Client: Which surface of UPF0234 protein UT18_C0003G0054 does this nanobody cover?

The target sequence: MAKDSSFDIVSDFDHQEMVNAVDQAKREIMGRYDFKGSISTVDFEAKEALLIHTEDDYRLKSIIDILESKIIKRGLSLKILDLTSPVDYATGGTVRKKIPFKKGLKSEDAKLISKLIRENYPKVKPNIQGEEIRVVSAKKDELQSVINFLKEQNFNFPLQFENYR

The starting nanobody: QVQLQESGGGLVQPGGSLRLSCAASGFTINDFSMSWVRQAPGEGREWVSTIIENGDKAYYADSVKGRFTIARDNVKNTLYLLMDSLKSDDTAVYYCARFGGSGNYLDYWGQGTQVTVSS

Predicted structure:
């Protein structure tokens, strides 16, 4: 039996770089005149989300813009941030927003990727394994073609390709 | 095959302006976030600007905010960097790059165009 080659598809990011980006954002917020004396905080909720609490929608937008700039500067994808959550308007007029991180492949995303691989590379075998996909082929060249193909798809979440065997 | 080709660099005096171009082939430029990154002699790479896919939202390094503008022309499949109020510190090779997946944030790069700001 010929030995197959494989790699894993994952969706992850370097959490320490996210911490560094958020710290840089906090320092900018602290130093800006338009935030002086205001409630303007950015906190982690474990390793799963950012919590923003600030005075109004305009400051919220500014904080998100600052965060996104520092994330890009640190070499992280903005696709890590799930910005679809609603703004929570508190009594007293302040606003809060929870921004979950997109970490791990969701079931629907893994199924989408697996379907795309099967449709375009019928001899390649994608196996969904929890929040990852193991991709197996008898041919290493086919695996590289799959990677290149997936890089050309404009997914709304980050992908990494690792554990080549 | 993805390719990126920069042009428009040159020698310019402090306070001058340049427009860099990056012609893209093998993909639709609007479908990907695109970046400019520069490297001065003996320095590491410095991120300059990124324009987000499917729109005009853009981000700039603090060192270039208010002076540089990133834009793209979807008809010509070309990325631009409009550089005004140039300073000697802006001297570098400027690379156009495509934003990609994780550990490979910028997965395709051009060959670079030299910008020299000198009196």
């Amino acid at each position: 039996m010929a030995k197959d080659s494989s790699f894993d598809i994952v969706s992850d990011f370097d959490h320490q770089e996210m911490v560094n980006a958020v710290d840089q954002a906090k320092r900018e917020i602290m130093g800006r005149y338009d935030f002086k004396g205001s409630i303007s905080t950015v906190d982690f909720e474990a390793k799963e989300a950012l919590l923003i609490h600030t005075e109004d929608d305009y400051r919220l937008k500014s904080i998100i813009d600052i965060l996104e700039s520092k994330i890009i500067k640190r070499g992280l994808s903005l696709k890590i941030l799930d910005l679809t959550s609603p703004v929570d308007y508190a009594t007293g007029g302040t606003v809060r927003k929870k921004i979950p991180f997109k970490k791990g492949l969701k079931s629907e995303d893994a199924k989408l990727i697996s379907k795309l691989i099967r449709e375009n590379y019928p001899k390649v075998k994608p196996n969904i394994q929890g929040e990852e996909i193991r991709v197996v082929s008898a041919k290493k060249d086919e695996l590289q073609s799959v990677i290149n193909f997936l890089k050309e798809q404009n997914f709304n979440f980050p992908l990494q390709f690792e554990n080549y065997r | 095959q993805v390719q990126l080709q920069e042009s428009g660099g040159g020698l310019v005096q402090p306070g001058g302006s340049l427009r860099l171009s990056c012609a893209a082939s093998g993909f639709t430029i609007n479908d990907f976030s695109m970046s400019w990154v520069r490297q001065a002699p003996g320095e590491g790479r410095e991120w300059v600007s990124t324009i987000i896919e499917n729109g005009d939202k853009a981000y700039y390094a603090d060192s270039v905010k208010g002076r540089f503008t990133i834009a793209r022309d979807n008809v010509k499949n070309t990325l631009y960097l409009l550089m005004d109020s140039l300073k000697s510190d802006d001297t570098a090779v400027y690379y156009c790059a495509r934003f990609g997946g994780s550990g490979n944030y910028l997965d395709y790069w051009g060959q670079g165009t030299q910008v020299t700001v000198s009196s």

Consultant: It covers the target's helical face from Asp65 to Lys73, the adjoining loop at Gly75, and a patch around Glu152 and Asn154. Numbering is sequential along each chain, with no antibody scheme. All structures and outcomes here are predictions, so experiments might disagree.

Client: What happens with leucine in place of the binder's Asp31, glycine in place of Asn54 and tryptophan in place of Phe99?

Consultant: This candidate outperforms the start in silico and becomes the working design. In CDR3, Phe99 only grazes the target's loop, whereas the larger Trp99 rests against its Gly75 and Leu76. The binder's Gly101 gains backbone hydrogen bonds to target Lys79 and Lys151. Position 31 loses its hydrogen bond to target Asn154, and position 54 has no lasting contact either way. CDR3 plausibly supplies the gain, though no substitution is isolated.

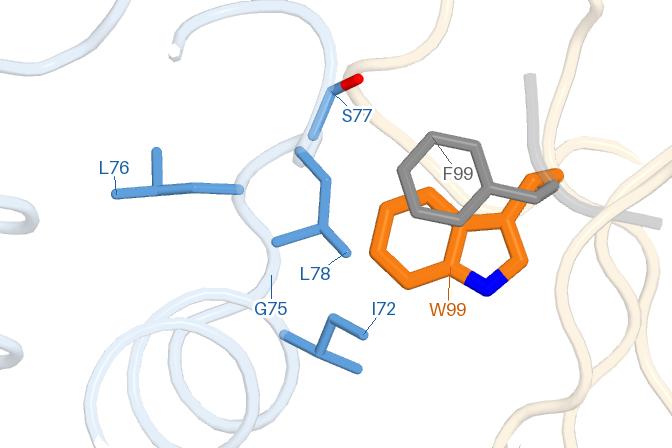
Tryptophan (orange, new) in place of Phe99 (gray, old), with target Ile72 and Gly75 to Leu78 (blue). In every panel, a dashed line is a polar contact in that particular model; a bond that most other predictions lack is treated as absent in the text.

Client: And aspartate back in place of Leu31, with alanine in place of Gly100?

Consultant: It scores below the working design. Asp31 recovers its backbone hydrogen bond to target Asn154, Ala100 brushes target Lys151, and polar contacts appear elsewhere. These gains don't explain the decline.

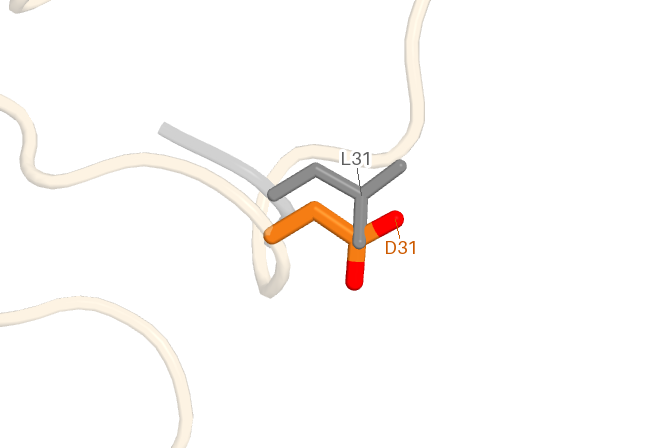
Aspartate in place of Leu31, with no target residue near enough to draw.

Client: What about glycine in place of Tyr105?

Consultant: That is expected to be a stronger binder, and Gly105 is kept. The CDR3 tyrosine only skims target Lys151, and glycine makes no persistent contact. Removing an underused ring may let the loop settle more comfortably.

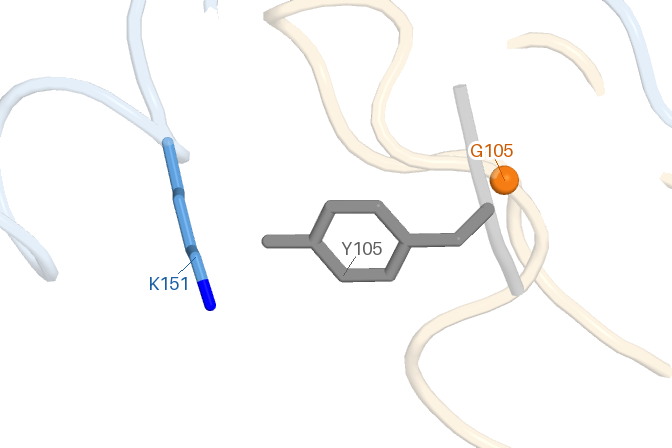
Glycine in place of Tyr105, near target Lys151.

Client: Aspartate in place of both Lys57 and Ser102?

Consultant: The pair scores far below the working design. CDR2 loses Lys57's salt bridge to target Asp65. Asp102 keeps the backbone pairing with target Leu159, but the nanobody shifts, losing Gly101's hydrogen bonds and Arg98's salt bridge to target Glu152. Reversing a charge beside an acidic helix is a plausible cause, although either substitution could contribute.

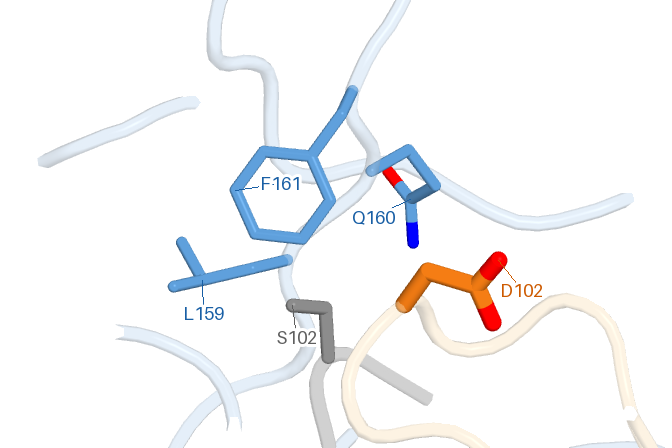
Aspartate in place of Ser102 by target Leu159 to Phe161, with the old binder overlaid on the new pose.

Client: How about asparagine in place of Thr50 and leucine in place of Ser102?

Consultant: It underperforms badly in silico, with no reliable binding arrangement. In the working design, Thr50 lies against target Ile72 and Ser102 against target Leu159. Asparagine may be too polar for the former spot, or leucine too bulky for the latter.

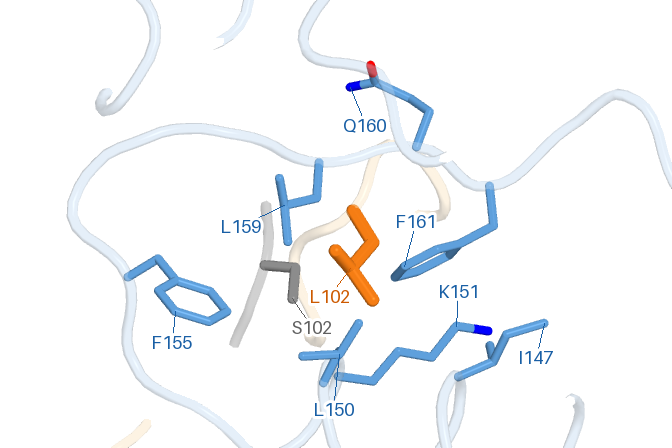
Leucine in place of Ser102, overlaid on the earlier pose near target Leu150, Lys151, Phe155 and Leu159.

Client: Phenylalanine in place of Trp99, glycine in place of Ser102 and serine in place of Asn104?

Consultant: A weaker binder is expected. Phe99 meets target Ile72 and Gly75 instead of Gly75 and Leu76. Gly102 keeps its backbone bond to target Leu159 without serine's packing, and Ser104 lacks asparagine's hydrogen bond to that residue. Links to target Lys70 and Lys79 also vanish, so blame is hard to assign.

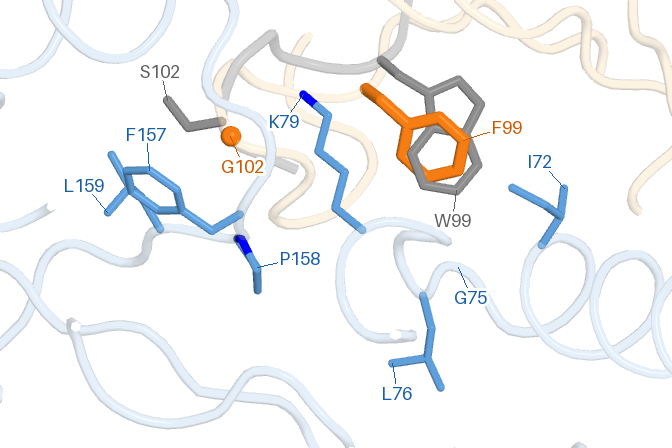
Glycine in place of Ser102 and phenylalanine in place of Trp99, with target Ile72, Gly75, Leu76 and Leu159.

Client: Valine in place of both Ile52 and Tyr59, plus tryptophan in place of Ser102?

Consultant: This scores far below the working design and cannot be placed on the target with confidence. Ile52's contacts are light, but Tyr59 hydrogen-bonds to target Glu68 and covers Glu68, Ser69, Ile72 and Leu78. Valine probably cannot span that surface, and tryptophan may crowd the backbone pairing at target Leu159.

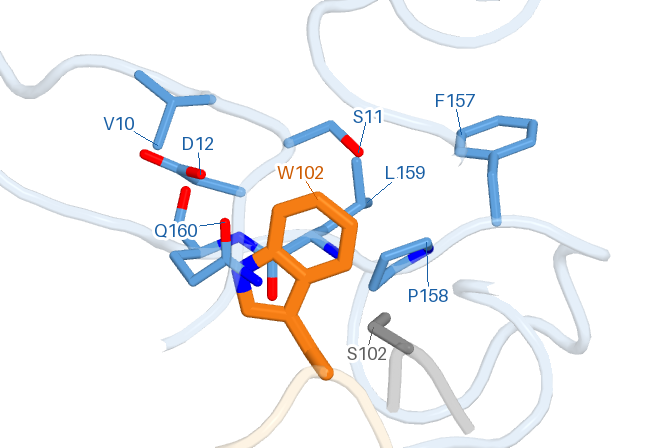
Tryptophan in place of Ser102, overlaid on the earlier pose near target Val10 to Asp12 and Phe157 to Gln160.

Client: Alanine in place of Gly100, with serine in place of Asn104?

Consultant: This candidate scores above the working design and replaces it. Alanine's methyl group turns a glancing contact with target Lys151 into real packing, perhaps outweighing the loss of Asn104's hydrogen bond to target Leu159. Both substitutions appear in earlier, lower-scoring candidates, so a combination's result is no verdict on each member.

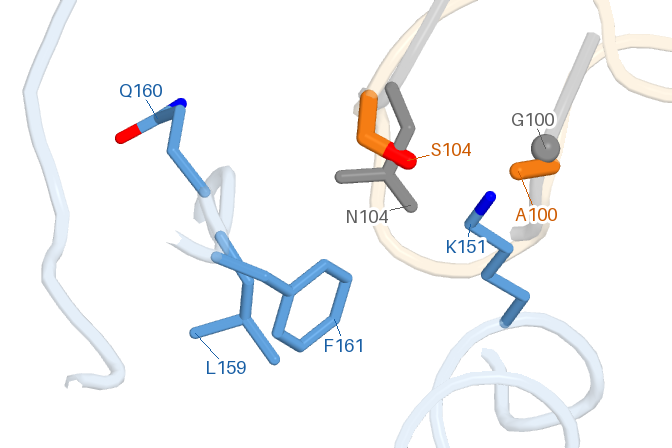
Serine in place of Asn104 and alanine in place of Gly100, with target Lys151 and Leu159 to Phe161.

Client: What does arginine in place of Trp99 do?

Consultant: It is expected to make a much weaker binder. Tryptophan lies across target Gly75, Leu76 and Ser77, while arginine only skims the area, and Ala100 loses its packing against target Lys151. This loop appears to prefer a broad ring to a flexible, charged chain.

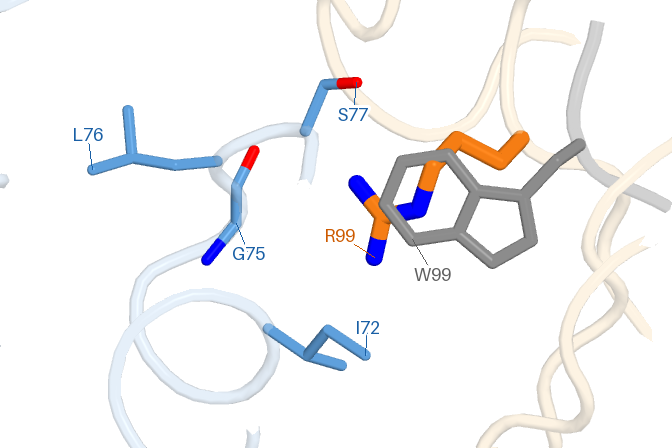
Arginine in place of Trp99, with target Ile72, Gly75, Leu76 and Ser77.

Client: Aspartate in place of both Ser102 and Ser104?

Consultant: In silico, it underperforms by a wide margin. Asp102 retains the backbone bond to target Leu159 and Asp104 remains loosely engaged, but Ala100 no longer sits against target Lys151. Partly burying neighboring negative charges by a leucine may be costly, even with a lysine nearby.

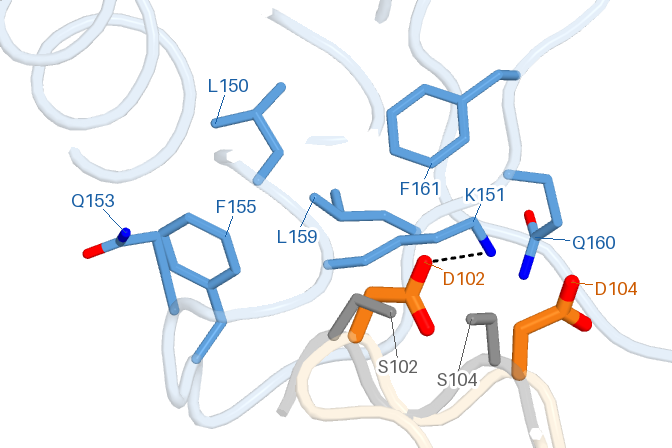
Aspartates in place of Ser102 and Ser104, with target Lys151, Phe155, Leu159 and Gln160.

Client: And asparagine in place of Tyr59?

Consultant: That scores far below the working design, and no dependable complex emerges. This lone substitution shows that the prediction depends on Tyr59. Asparagine can hydrogen-bond, but presumably lacks the reach for target Glu68 and the surface to cover target Ile72 and Leu78.

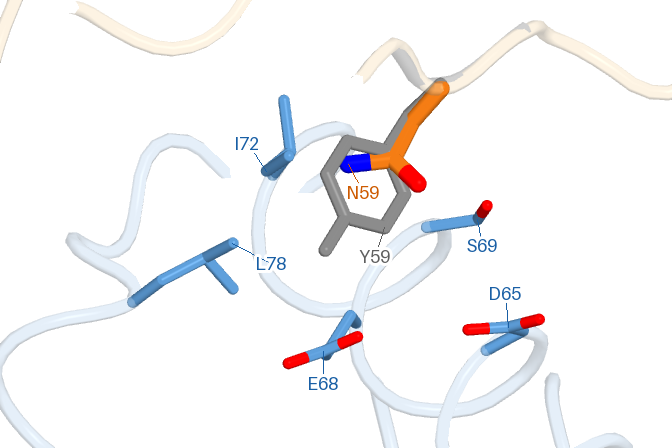
Asparagine in place of Tyr59, overlaid on the earlier pose beside target Glu68, Ser69, Ile72 and Leu78.

Client: Aspartate in place of Leu31 and phenylalanine in place of Trp99, as at the start?

Consultant: The reversion underperforms in silico. Either residue at 31 only brushes target Asn154, while Phe99 reduces the loop packing to a light touch on target Leu76. The smaller ring is the likelier cause.

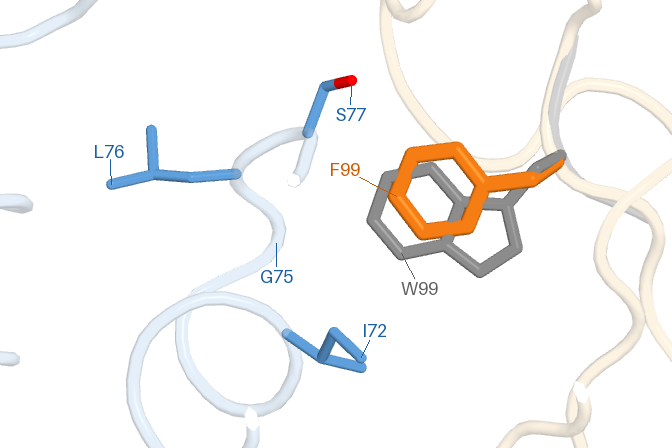
Phenylalanine in place of Trp99, with target Ile72, Gly75, Leu76 and Ser77.

Client: What about tyrosine in place of Phe32?

Consultant: A much weaker binder is expected. This CDR1 ring moves from target Glu152 to Lys151, and the nanobody repositions. New contacts form, including a salt bridge to target Lys79, but the binder's Lys57 and Arg98 lose their salt bridges and Ala100 its packing. The original arrangement apparently cannot accommodate the added hydroxyl.

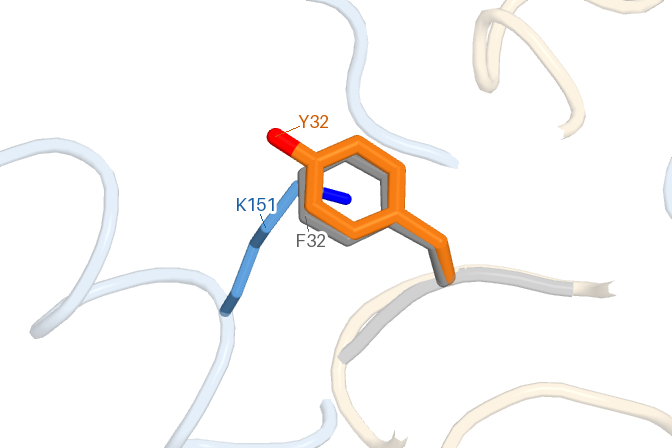
Tyrosine in place of Phe32 near target Lys151, with the old binder overlaid on the new pose.

Client: Leucine in place of Phe32, lysine in place of Gly103 and glycine in place of Asp107?

Consultant: It scores far below the working design, with no trustworthy placement. Removing Asp107 should ease repulsion from target Glu152, but Phe32's ring against that residue goes too, and Lys103 would bring positive charge near target Lys79. Their separate effects remain unknown.

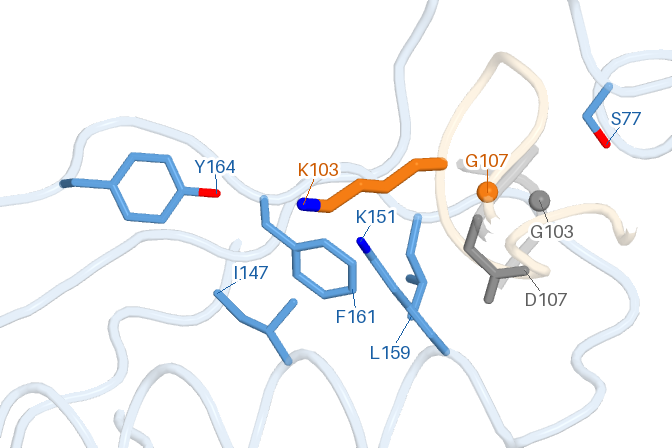
Lysine in place of Gly103 and glycine in place of Asp107, overlaid on the earlier pose near target Ser77, Lys151 and Leu159.

Client: Tyrosine in place of Phe32 together with methionine in place of Ser102?

Consultant: This underperforms heavily in silico. Tyr32 again trades target Glu152 for Lys151, and Ala100's packing disappears. Met102 touches target Leu159 but loses the backbone bond. Tyrosine alone gives a large drop, so methionine's share is unclear.

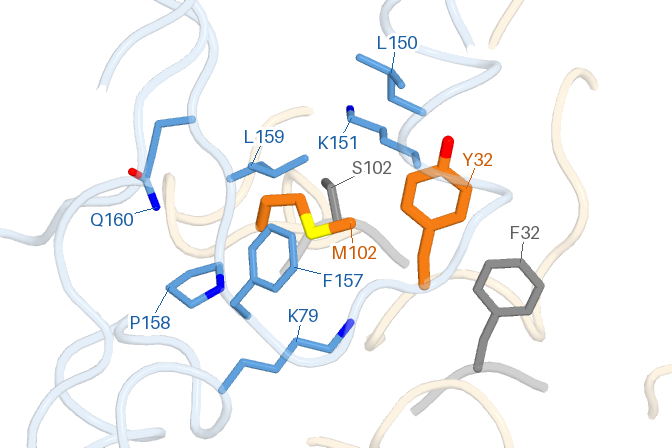
Methionine in place of Ser102 and tyrosine in place of Phe32, with target Lys79, Lys151 and Leu159.

Client: Glycine in place of Ala100, serine in place of Gly101 and glycine in place of Ser102?

Consultant: The candidate scores far below the working design. Ser101 adds hydrogen bonds to the target's backbone at Gln153 and Phe155, but the glycines give up the packing their predecessors make against target Lys151 and Leu159. A looser CDR3 may cost more than the new bonds repay.

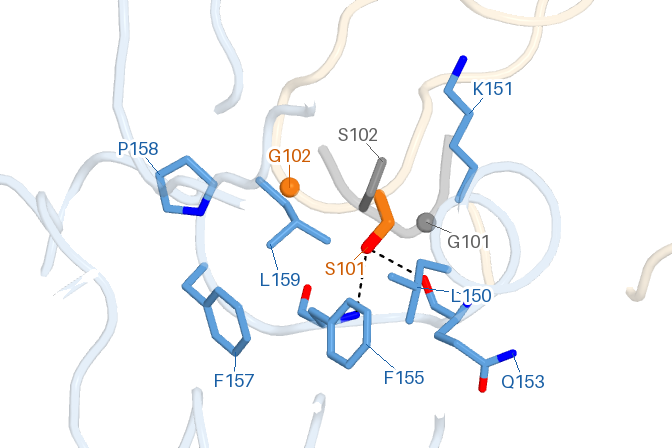
Glycine in place of Ser102 and serine in place of Gly101, with target Lys151, Gln153, Phe155 and Leu159.

Client: Phenylalanine in place of Tyr59, lysine in place of Arg98 and arginine in place of Ser104?

Consultant: It is expected to be a far weaker binder. Phe59 preserves the packing but cannot hydrogen-bond to target Glu68. Lys98 loses the salt bridge to target Glu152 and sits near the target's similarly charged Lys151, while Arg104 makes only faint contacts. Other salt bridges rearrange too, leaving several possible causes.

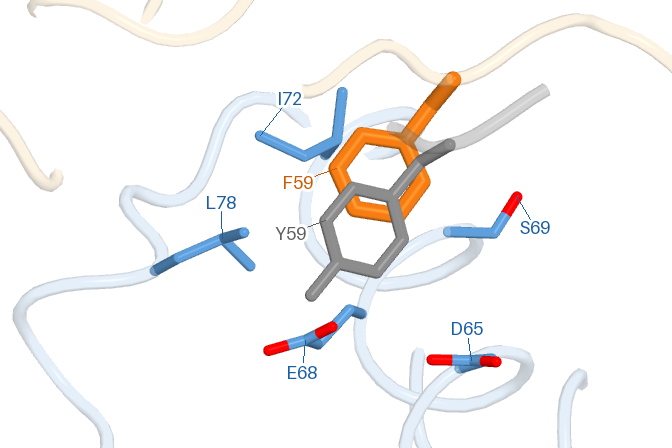
Phenylalanine in place of Tyr59, with target Glu68, Ser69, Ile72 and Leu78.

Client: Serine in place of Phe32 and glycine in place of Asp107?

Consultant: That underperforms sharply in silico. Neither new residue holds a target contact, though Ser102 gains a backbone bond to target Lys151. Losing the ring against target Glu152 seems to outweigh any relief from charge repulsion.

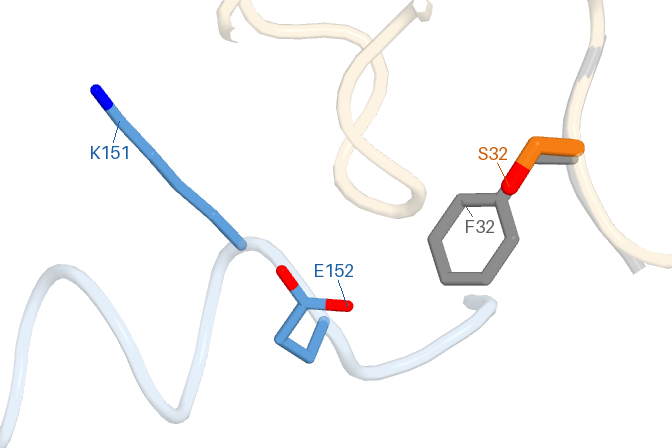
Serine in place of Phe32, with target Lys151 and Glu152.

Client: Which design comes out best overall?

Consultant: The working design carrying Leu31, Gly54, Trp99, Ala100, Ser104 and Gly105. It scores far above the start, with a confidently predicted interface.

Its sequence: QVQLQESGGGLVQPGGSLRLSCAASGFTINLFSMSWVRQAPGEGREWVSTIIEGGDKAYYADSVKGRFTIARDNVKNTLYLLMDSLKSDDTAVYYCARWAGSGSGLDYWGQGTQVTVSS

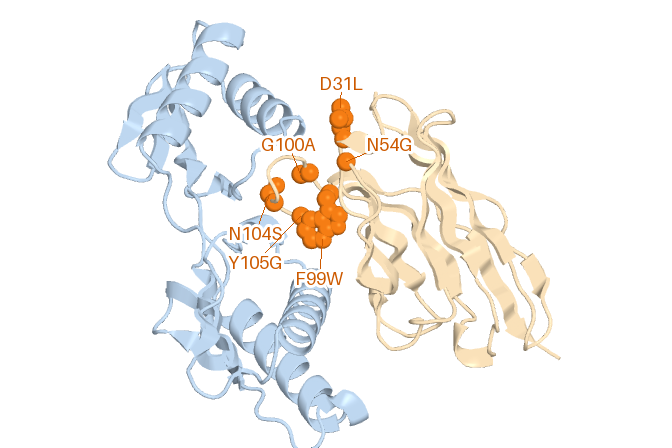
The final complex, with the target pale blue, the binder pale orange and side chains that differ from the start as orange spheres.

Client: So what does this target want from a binder?

Consultant: The predictions favor specific aromatics: Tyr59 against target Glu68 and Ile72, Trp99 across target Gly75 to Ser77, and Phe32 against target Glu152. Single substitutions support each. They also favor small CDR3 residues, with Ala100 against target Lys151, and Gly101 and Ser102 pairing with the target's backbone at Lys151 and Leu159, though that evidence comes from combinations.

Around these, the binder's Trp47 and Thr50 cover target Ile72, and its Lys57, Asp62 and Arg98 form salt bridges with target Asp65, Lys70 and Glu152, respectively. The predictions argue against shrinking the aromatics or adding a hydroxyl at 32 and, less directly, against breaking those salt bridges or putting bulk or charge at binder positions 102 to 104.